The target is a UBC core domain-containing protein from Thermoplasmata, and its sequence may represent one domain of that protein.

Target sequence: MGLPKQVLVRRINNELGQCSEYLEADLPAIPEDARFPLEIRIDLVNHPAYVSEDRMSRKHACRLIISEEYPFRKPEARWITPIFHPNIMMPEDGGYVCLRTLDDWSFGSSMLAFVKSLEHLIGDPRPKNPFGTESCLAASRFFSDNPLGMEMSVSYGGR

Starting minibinder sequence: SSDLTKEEQEEYKAEIRELLPKLQALSSEFDKFAQDVYELFDENEELPEELAKLIIKASEQFIKKEEAKQQ

Backbone model:
């Protein structure tokens, strides 16, 4: 059970408008008859993060998943681009994000706050409690050995 | 169910009206949520009982959590 559908859709459209820097410029408004859960692509550009042990990228994307029980159920995220991070599974493993590493969420929080929490996380790996997948465990060891692992010491297009 | 009497509707609305300022005092993030709830009341739609209970429960849980932080 959640907000009436008309109210819910109106709220989501307003909140997505506040996230415009992370969305495609011509994203259509969510119609009142939309099927839930909604899945919206979020792009994080100009955010260096490892995509492998030896390579970084400044461009990352995830799928934002919004329940019809929003805001009483917080959004979810699924990573869709390569990532080497202790708290974010690579897409081949499902792209799950460790909920305990995101900023606090409450039913008063905005969609923008959730997206900014994701943005903060990709730049601040938390190696002490990784997911148990092979990539997350490898990333945990890597960032435990290299606390400043966001340094630009690996190749971006050849350097 | 969703068929609340007029008196039951007003009792739920009154309880929610007491909770919303407490939420806003604890966090300004609730200013937008409170506005949305007041608009639901003004649109003269019946408030489904399940939604009223959800708002109350979520509000009371948040308030209790925040008050525990101050202790």
């Amino acid at each position: 059970m959640g907000l009436p559908k008309q109210v819910l859709v109106r709220r989501i459209n307003n909140e997505l408008g506040q996230c415009s820097e992370y969305l495609e410029a011509d994203l259509p408004a969510i119609p009142e008859d939309a099927r839930f859960p909604l899945e919206i692509r979020i792009d994080l550009v100009n955010h260096p993060a490892y995509v492998s042990e030896d390579r970084m990228s400044r461009k990352h994307a995830c799928r934002l998943i919004i329940s019809e029980e929003y805001p009483f159920r917080k959004p979810e995220a699924r990573w869709i681009t390569p990532i080497f991070h202790p708290n974010i599974m690579m897409p081949e493993d499902g792209g799950y994000v460790c909920l305990r590493t995101l900023d606090d969420w409450s039913f008063g929080s905005s969609m923008l706050a959730f997206v900014k929490s994701l943005e903060h996380l990709i730049g601040d790996p938390r190696p002490k409690n990784p997911f148990g997948t092979e990539s997350c465990l490898a990333a945990s060891r890597f960032f435990s050995d290299n606390p400043l692992g966001m340094e630009m010491s690996v190749s971006y297009g050849g350097r | 169910s969703s068929d609340l009497t007029k008196e039951e509707q007003e009792e739920y609305k009154a309880e929610i009206r007491e909770l919303l300022p407490k939420l806003q005092a604890l966090s300004s993030e609730f200013d937008k949520f409170a506005q949305d709830v007041y608009e639901l009341f003004d649109e003269n739609e019946e408030l489904p009982e399940e939604l009223a209970k959800l708002i109350i429960k979520a509000s009371e849980q948040f308030i209790k959590k925040e008050e525990a932080k101050q202790q």

All structures and changes in binding described here were predicted by computation, and none was measured.

The first round tested E29H in the binder's second helix, where the glutamate rested against the target's S109. The variant ranked worse. It could not be placed on the target with confidence, so its contacts offered no explanation, and E29 was retained.

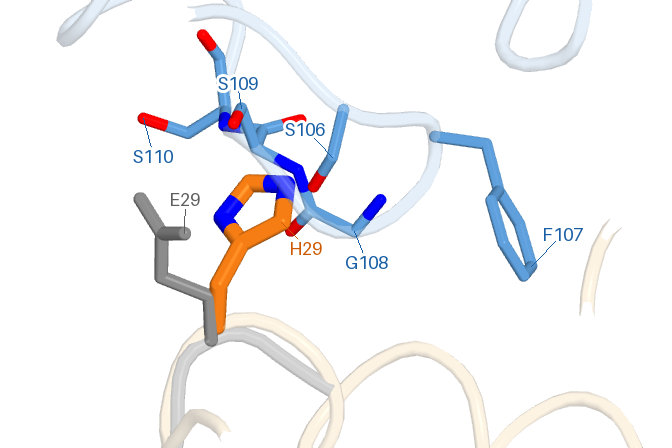
E29H, laid onto the earlier pose near target residues S106 to S110, with the old side chain gray, the new one orange and the target blue. Each close-up shows one of several predicted models, with close polar atoms joined by dashes; the description keeps to bonds found in a majority of the models.

Round 2 combined K32L, in the second helix, with N44F, in the following loop. Neither original residue had a lasting contact with the target. The predicted effect was positive, and both mutations were carried forward. L32 lay against the target's R11 and S110, F44 covered its P4 and V7, and the binder's D36 gained packing against target L3 and R11. The two nonpolar side chains probably buried additional surface, although this round could not separate their contributions.

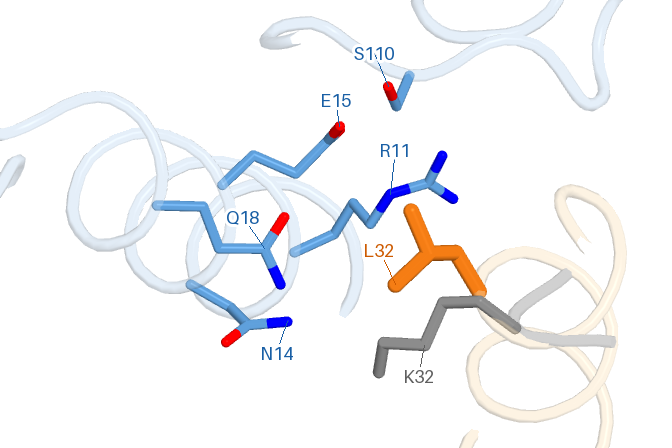
K32L with target residues R11, N14, E15, Q18 and S110.

Next, F33Y added a hydroxyl group to a second-helix ring that sat against the target's P71, F72 and F107. The variant ranked far worse than the best design so far and had no reliable bound position. A snug, nonpolar site may have left the hydroxyl with neither room nor a hydrogen-bonding partner.

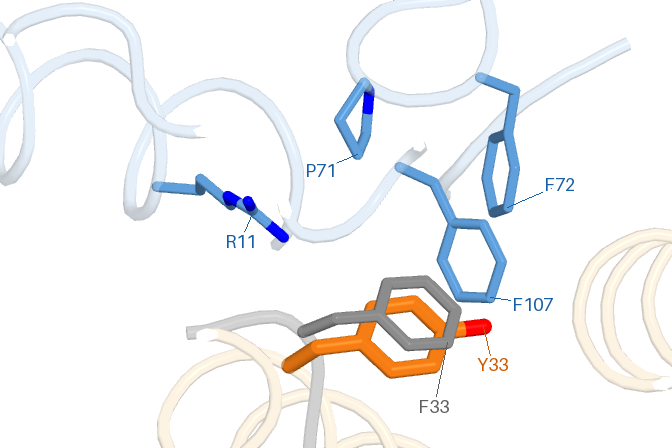
F33Y with target residues R11, P71, F72 and F107.

In round 4, L32F enlarged the residue touching the target's R11 and S110, while E39D shortened a second-helix residue that formed a salt bridge with its R10. The ranking hardly moved, and neither mutation was kept. F32 also reached target E15 and Q18, D39 preserved the bridge and touched target V7, and the binder's E29 hydrogen-bonded to target S110. The extra contacts brought no evident gain.

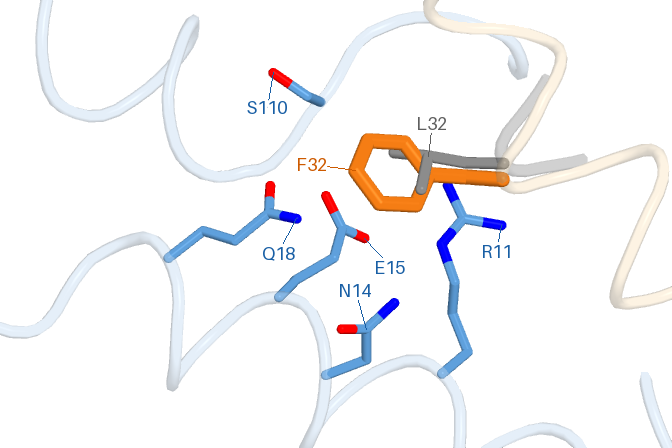
L32F with target residues R11, N14, E15, Q18 and S110.

Round 5 paired E29M with L32Q. The glutamate only grazed the target around G108 to S110, whereas the leucine lay against R11 and S110. The modelled interaction got weaker. M29 touched target G108, Q32 retained only R11, and the binder's D36 lost target L3. A polar residue at position 32 may have packed less well, but the methionine could also have contributed.

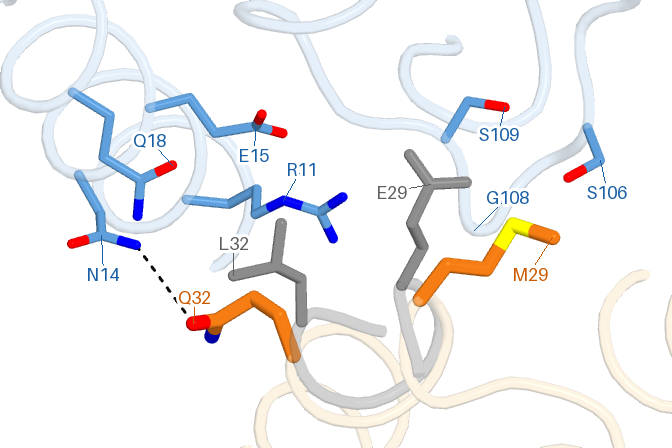
L32Q and E29M with target residues including R11, G108 and S109.

The sixth round introduced A58S in the third helix, where alanine touched the target's F107. This was predicted to be helpful, and the variant became the best design so far. Serine kept the same partner, while the binder's E39 gained packing against target R10 and its F44 reached Q6. A small shift in the binder's seating is possible, but the local contacts did not explain the gain.

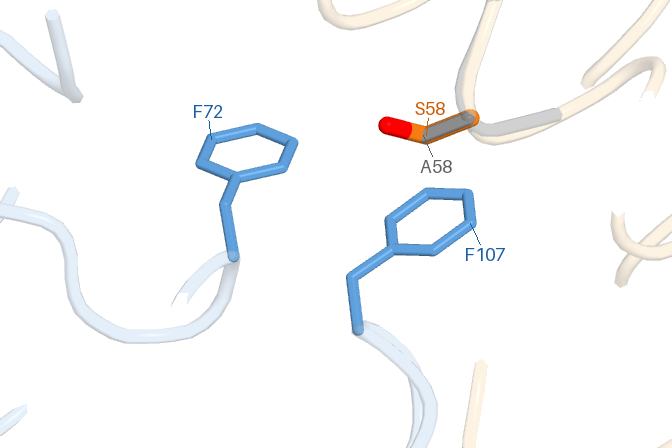
A58S with target residues F72 and F107.

Round 7 made two mutations in the second helix, F30R and D36E. F30 contacted the target's F107 and G108, and D36 lay against L3, V7 and R11, forming a salt bridge with the last. The predicted effect was strongly negative, and no dependable complex emerged. Placing a charge against the target's aromatic ring and lengthening a well-fitted acidic side chain could each have been costly.

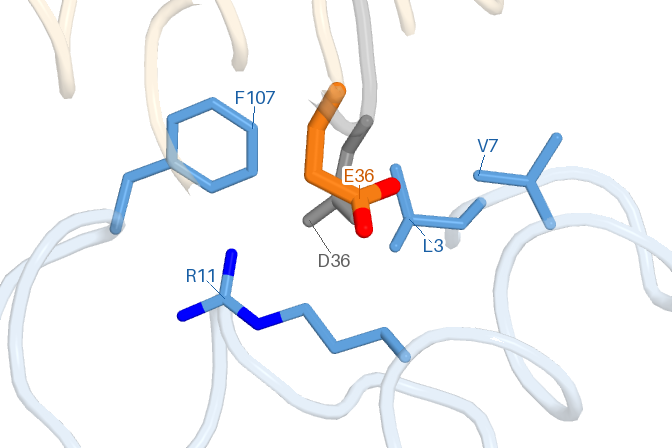
D36E with target residues L3, V7, R11 and F107.

In round 8, E60K reversed the charge of a third-helix residue that had no persistent target contact. The mutation was predicted to be harmless but brought no advantage, and it was not adopted. Lysine also stayed clear of the target, which probably explained the indifference.

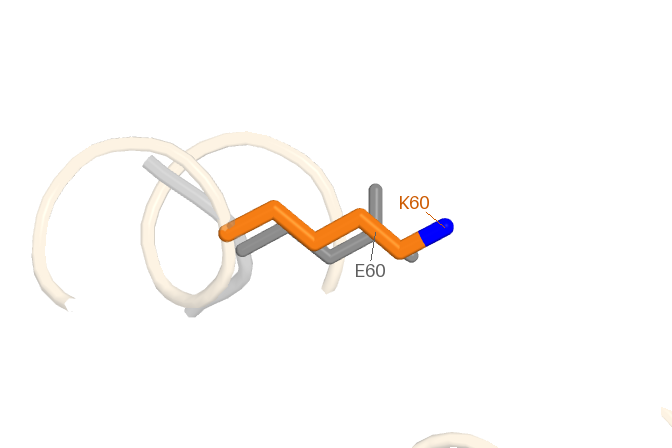
E60K, with no target residue close enough to be drawn.

Round 9 tested L32H alone, replacing a leucine that now touched the target's R11, E15 and S110. The variant was expected to be a much weaker binder. Histidine merely brushed R11, and the binder also lost packing from D36 to target L3 and V7 and from E39 to R10. Since phenylalanine had been tolerated here, the difficulty was more likely polarity than the presence of a ring.

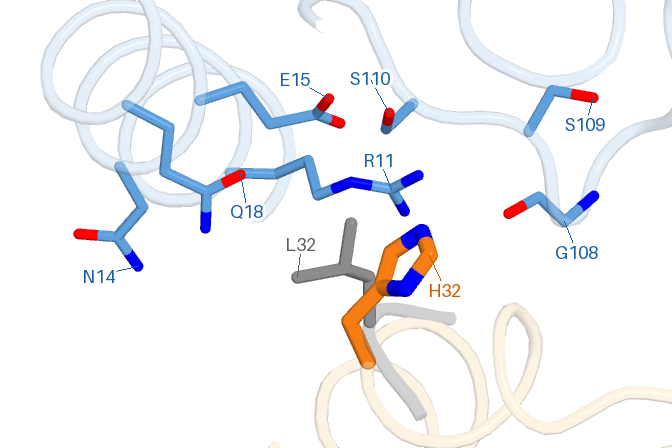
L32H with target residues including R11, E15 and S110.

Round 10 brought L54E and S59I into the third helix. L54 rested on the target's F72, and S59 scarcely reached its F107. The pair ranked far worse, and the binder's position became uncertain. A negative charge beside F72 was a plausible cause, although crowding by isoleucine could not be excluded.

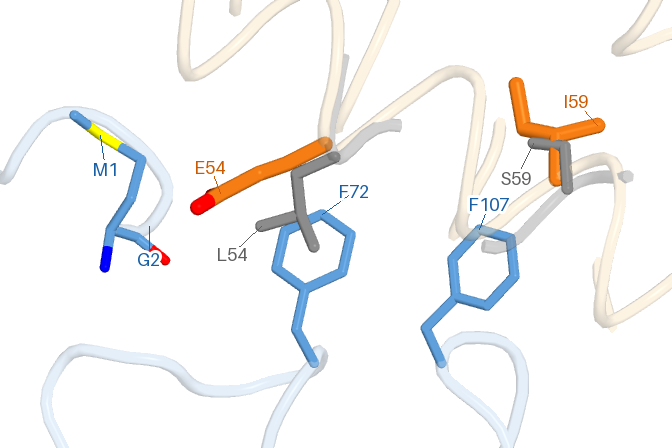
L54E and S59I, laid onto the earlier pose, with target residues M1, G2, F72 and F107.

The eleventh round combined E29D with L54H, changing the glutamate that skimmed the target's G108 to S110 and the leucine on its F72. The modelled interaction was essentially unchanged, and both mutations were set aside. D29 just reached target G108, H54 contacted M1 as well as F72, and the binder's E39 lost its packing on R10. Position 54 thus seemed able to accept a polar ring that still covered F72.

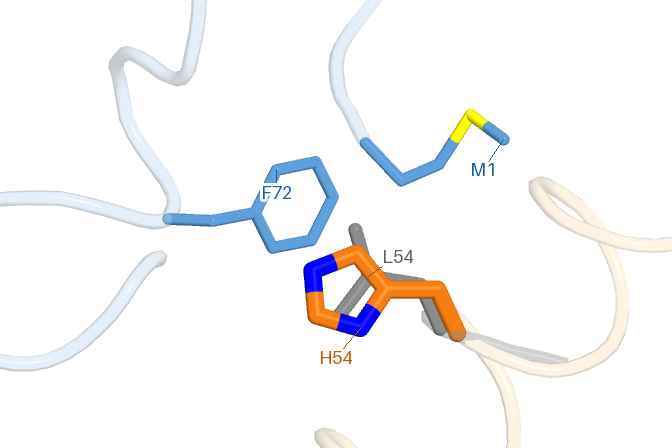
L54H with target residues M1 and F72.

In round 12, S58M lengthened the side chain facing the target's F107. The variant ranked about level with the best design so far, so serine stayed. Methionine touched both F72 and F107 of the target, suggesting that there was room for a flexible chain but little reward for filling it.

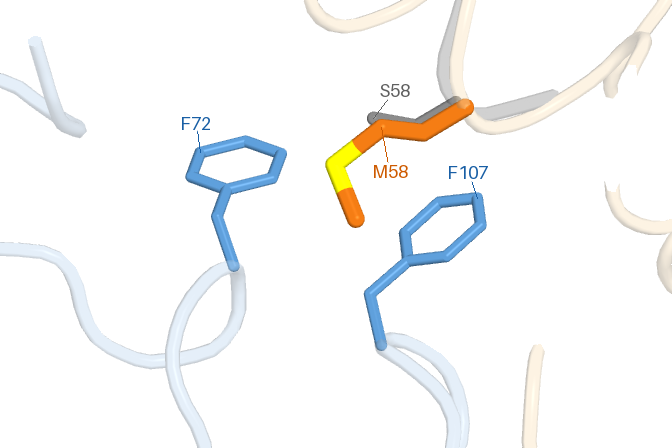
S58M with target residues F72 and F107.

Round 13 joined F33N with S58I. Both original residues touched the target's F107, and F33 also met P71 and F72. The combination was predicted to be very harmful and yielded no trustworthy binding arrangement. Replacing the large ring with a small amide probably removed essential packing, though the branched isoleucine was never tested alone.

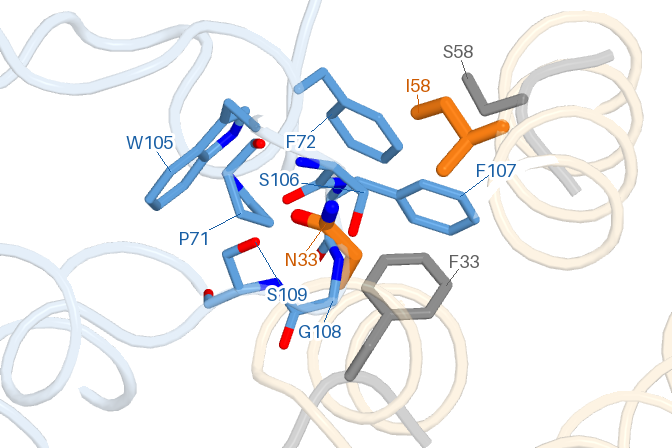
F33N and S58I, laid onto the earlier pose, with target residues including P71, F72 and F107.

Round 14 tested L23E and E39L. L23, in the first helix, leaned on the target's F107, while E39 packed against and paired with its R10. The predicted effect was neutral, and the pair was not kept. E23 hardly touched F107, L39 exchanged the salt bridge for packing on target V7 and R10, and the binder's E29 settled against target S109. Either both original interactions were dispensable, or gains offset losses.

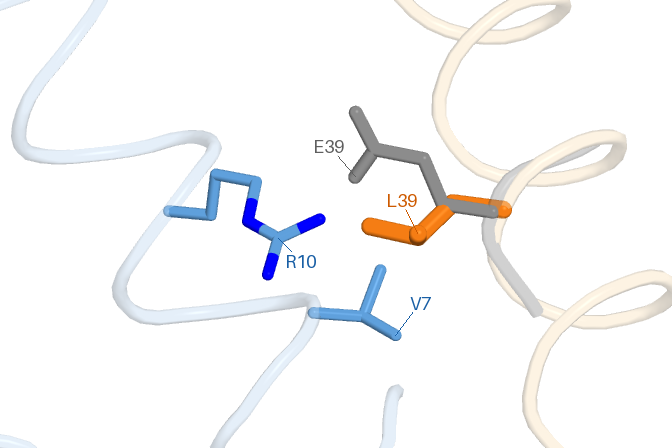
E39L with target residues V7 and R10.

In round 15, F33V shrank the residue against the target's P71, F72 and F107, and E50M replaced a third-helix glutamate touching its M1. The modelled interaction got much weaker. V33 reached only F107, while M50 still touched M1. A salt bridge appeared between binder K65 and target D104, but binder F44 and L51 lost target Q6 and M1, respectively. As with the other variants at position 33, losing the phenylalanine's fit was the likeliest cause.

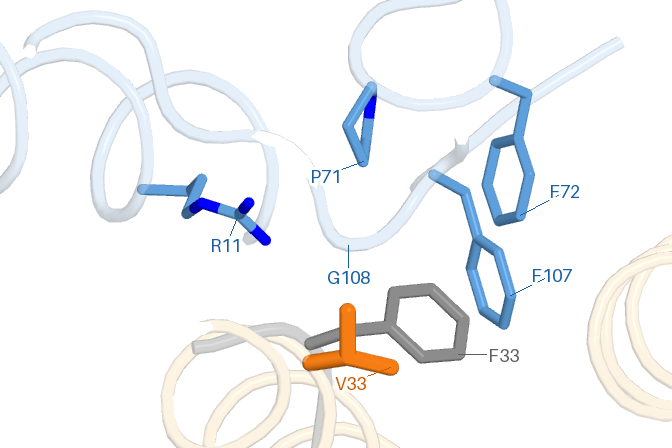
F33V with target residues R11, P71, F72, F107 and G108.

Round 16 paired E43K with L47I. E43, in the second helix, formed a salt bridge with the target's R10, whereas L47, in the loop, had no regular target contact. The variant ranked better, and both mutations were carried forward. K43 only brushed target Q6, and I47 remained off the interface. The binder's D36 now formed a bridge to R10 and its E39 packed on target V7, while F44 lost Q6 and V7. The rearranged charge pairing may have helped, but neither mutation could be credited separately.

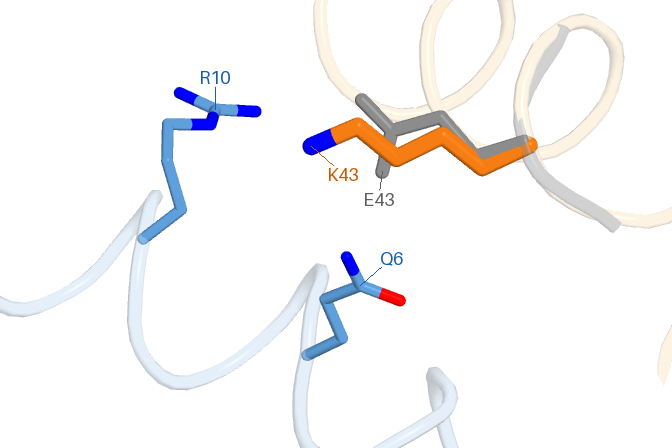
E43K with target residues Q6 and R10.

The seventeenth round combined F44Y and L54I, at residues resting on the target's P4 and F72, respectively. The result was expected to be a weaker binder. Y44 kept P4 and hydrogen-bonded to target Q6, and I54 touched M1 as well as F72. However, binder D36 lost target V7, and L51 lost M1. The new contacts may have come at the expense of the surrounding fit.

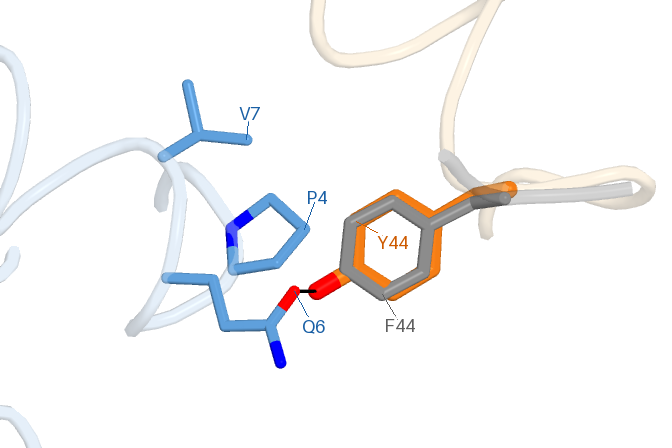
F44Y with target residues P4, Q6 and V7.

In round 18, F44D put a short, charged side chain in place of the loop's ring on target P4. The predicted effect was strongly negative. D44 held no contact with the target, and the binder's L51 again lost target M1. Aromatic rings pack well against proline, and aspartate probably could not replace that surface.

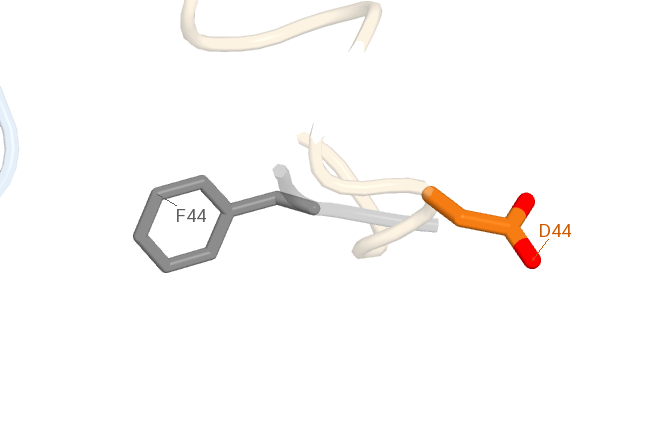
F44D, with the old binder laid onto the new pose and no target residue close enough to be drawn.

Round 19 tried F44N, restoring the starting residue in place of the phenylalanine on target P4. This variant ranked far worse. Asparagine, like aspartate, failed to engage the target, which pointed to the missing ring rather than charge as the problem.

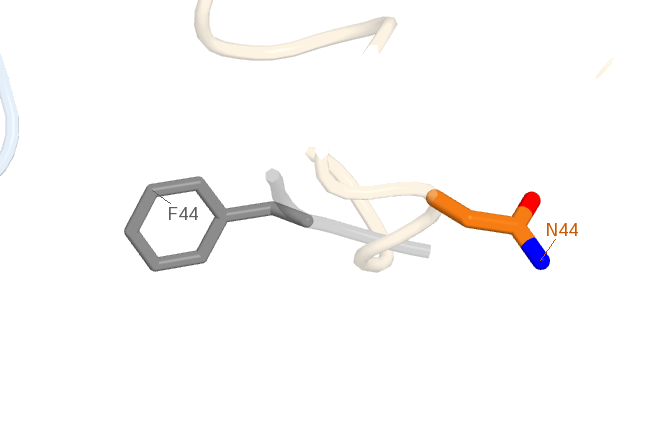
F44N, with the old binder laid onto the new pose and no target residue close enough to be drawn.

The best design overall came from round 16 and carried K32L, E43K, N44F, L47I and A58S. It ranked far better than the starting design, and its interface was predicted with confidence.

Final minibinder sequence: SSDLTKEEQEEYKAEIRELLPKLQALSSEFDLFAQDVYELFDKFEEIPEELAKLIIKSSEQFIKKEEAKQQ

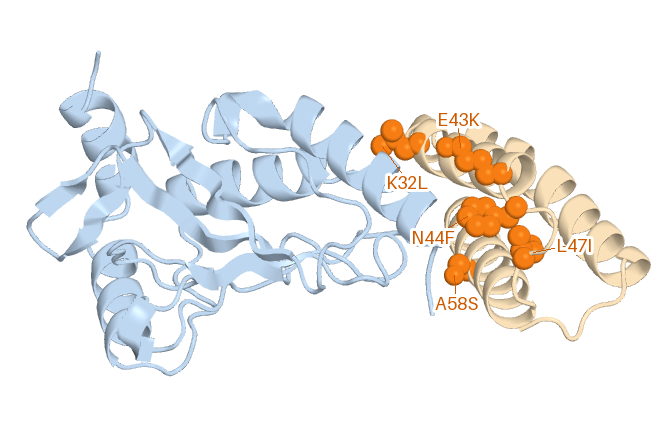
The final complex, with the target pale blue, the binder pale orange and side chains that differ from the start shown as orange spheres.

The predictions favored a binder that covered the target's P71, F72 and F107 with nonpolar side chains. The binder's F33 was central, flanked by F30, L54 and I55, while position 58 did better with serine than alanine and also accepted methionine. Two further nonpolar contacts were favored: leucine or phenylalanine at binder position 32, against target R11 and S110, and phenylalanine at 44, against target P4. Binder D36 paired with the target's R10 and R11, supported by E39, although not every salt bridge to R10 appeared necessary.

The predictions argued against replacing the binder's F33, placing polar residues at 32 or small polar ones at 44, and substituting histidine for E29. Charges at positions 30 and 54 also looked unfavorable, though these were tested only alongside other mutations. Additional contacts were of little predicted value unless the existing fit was preserved.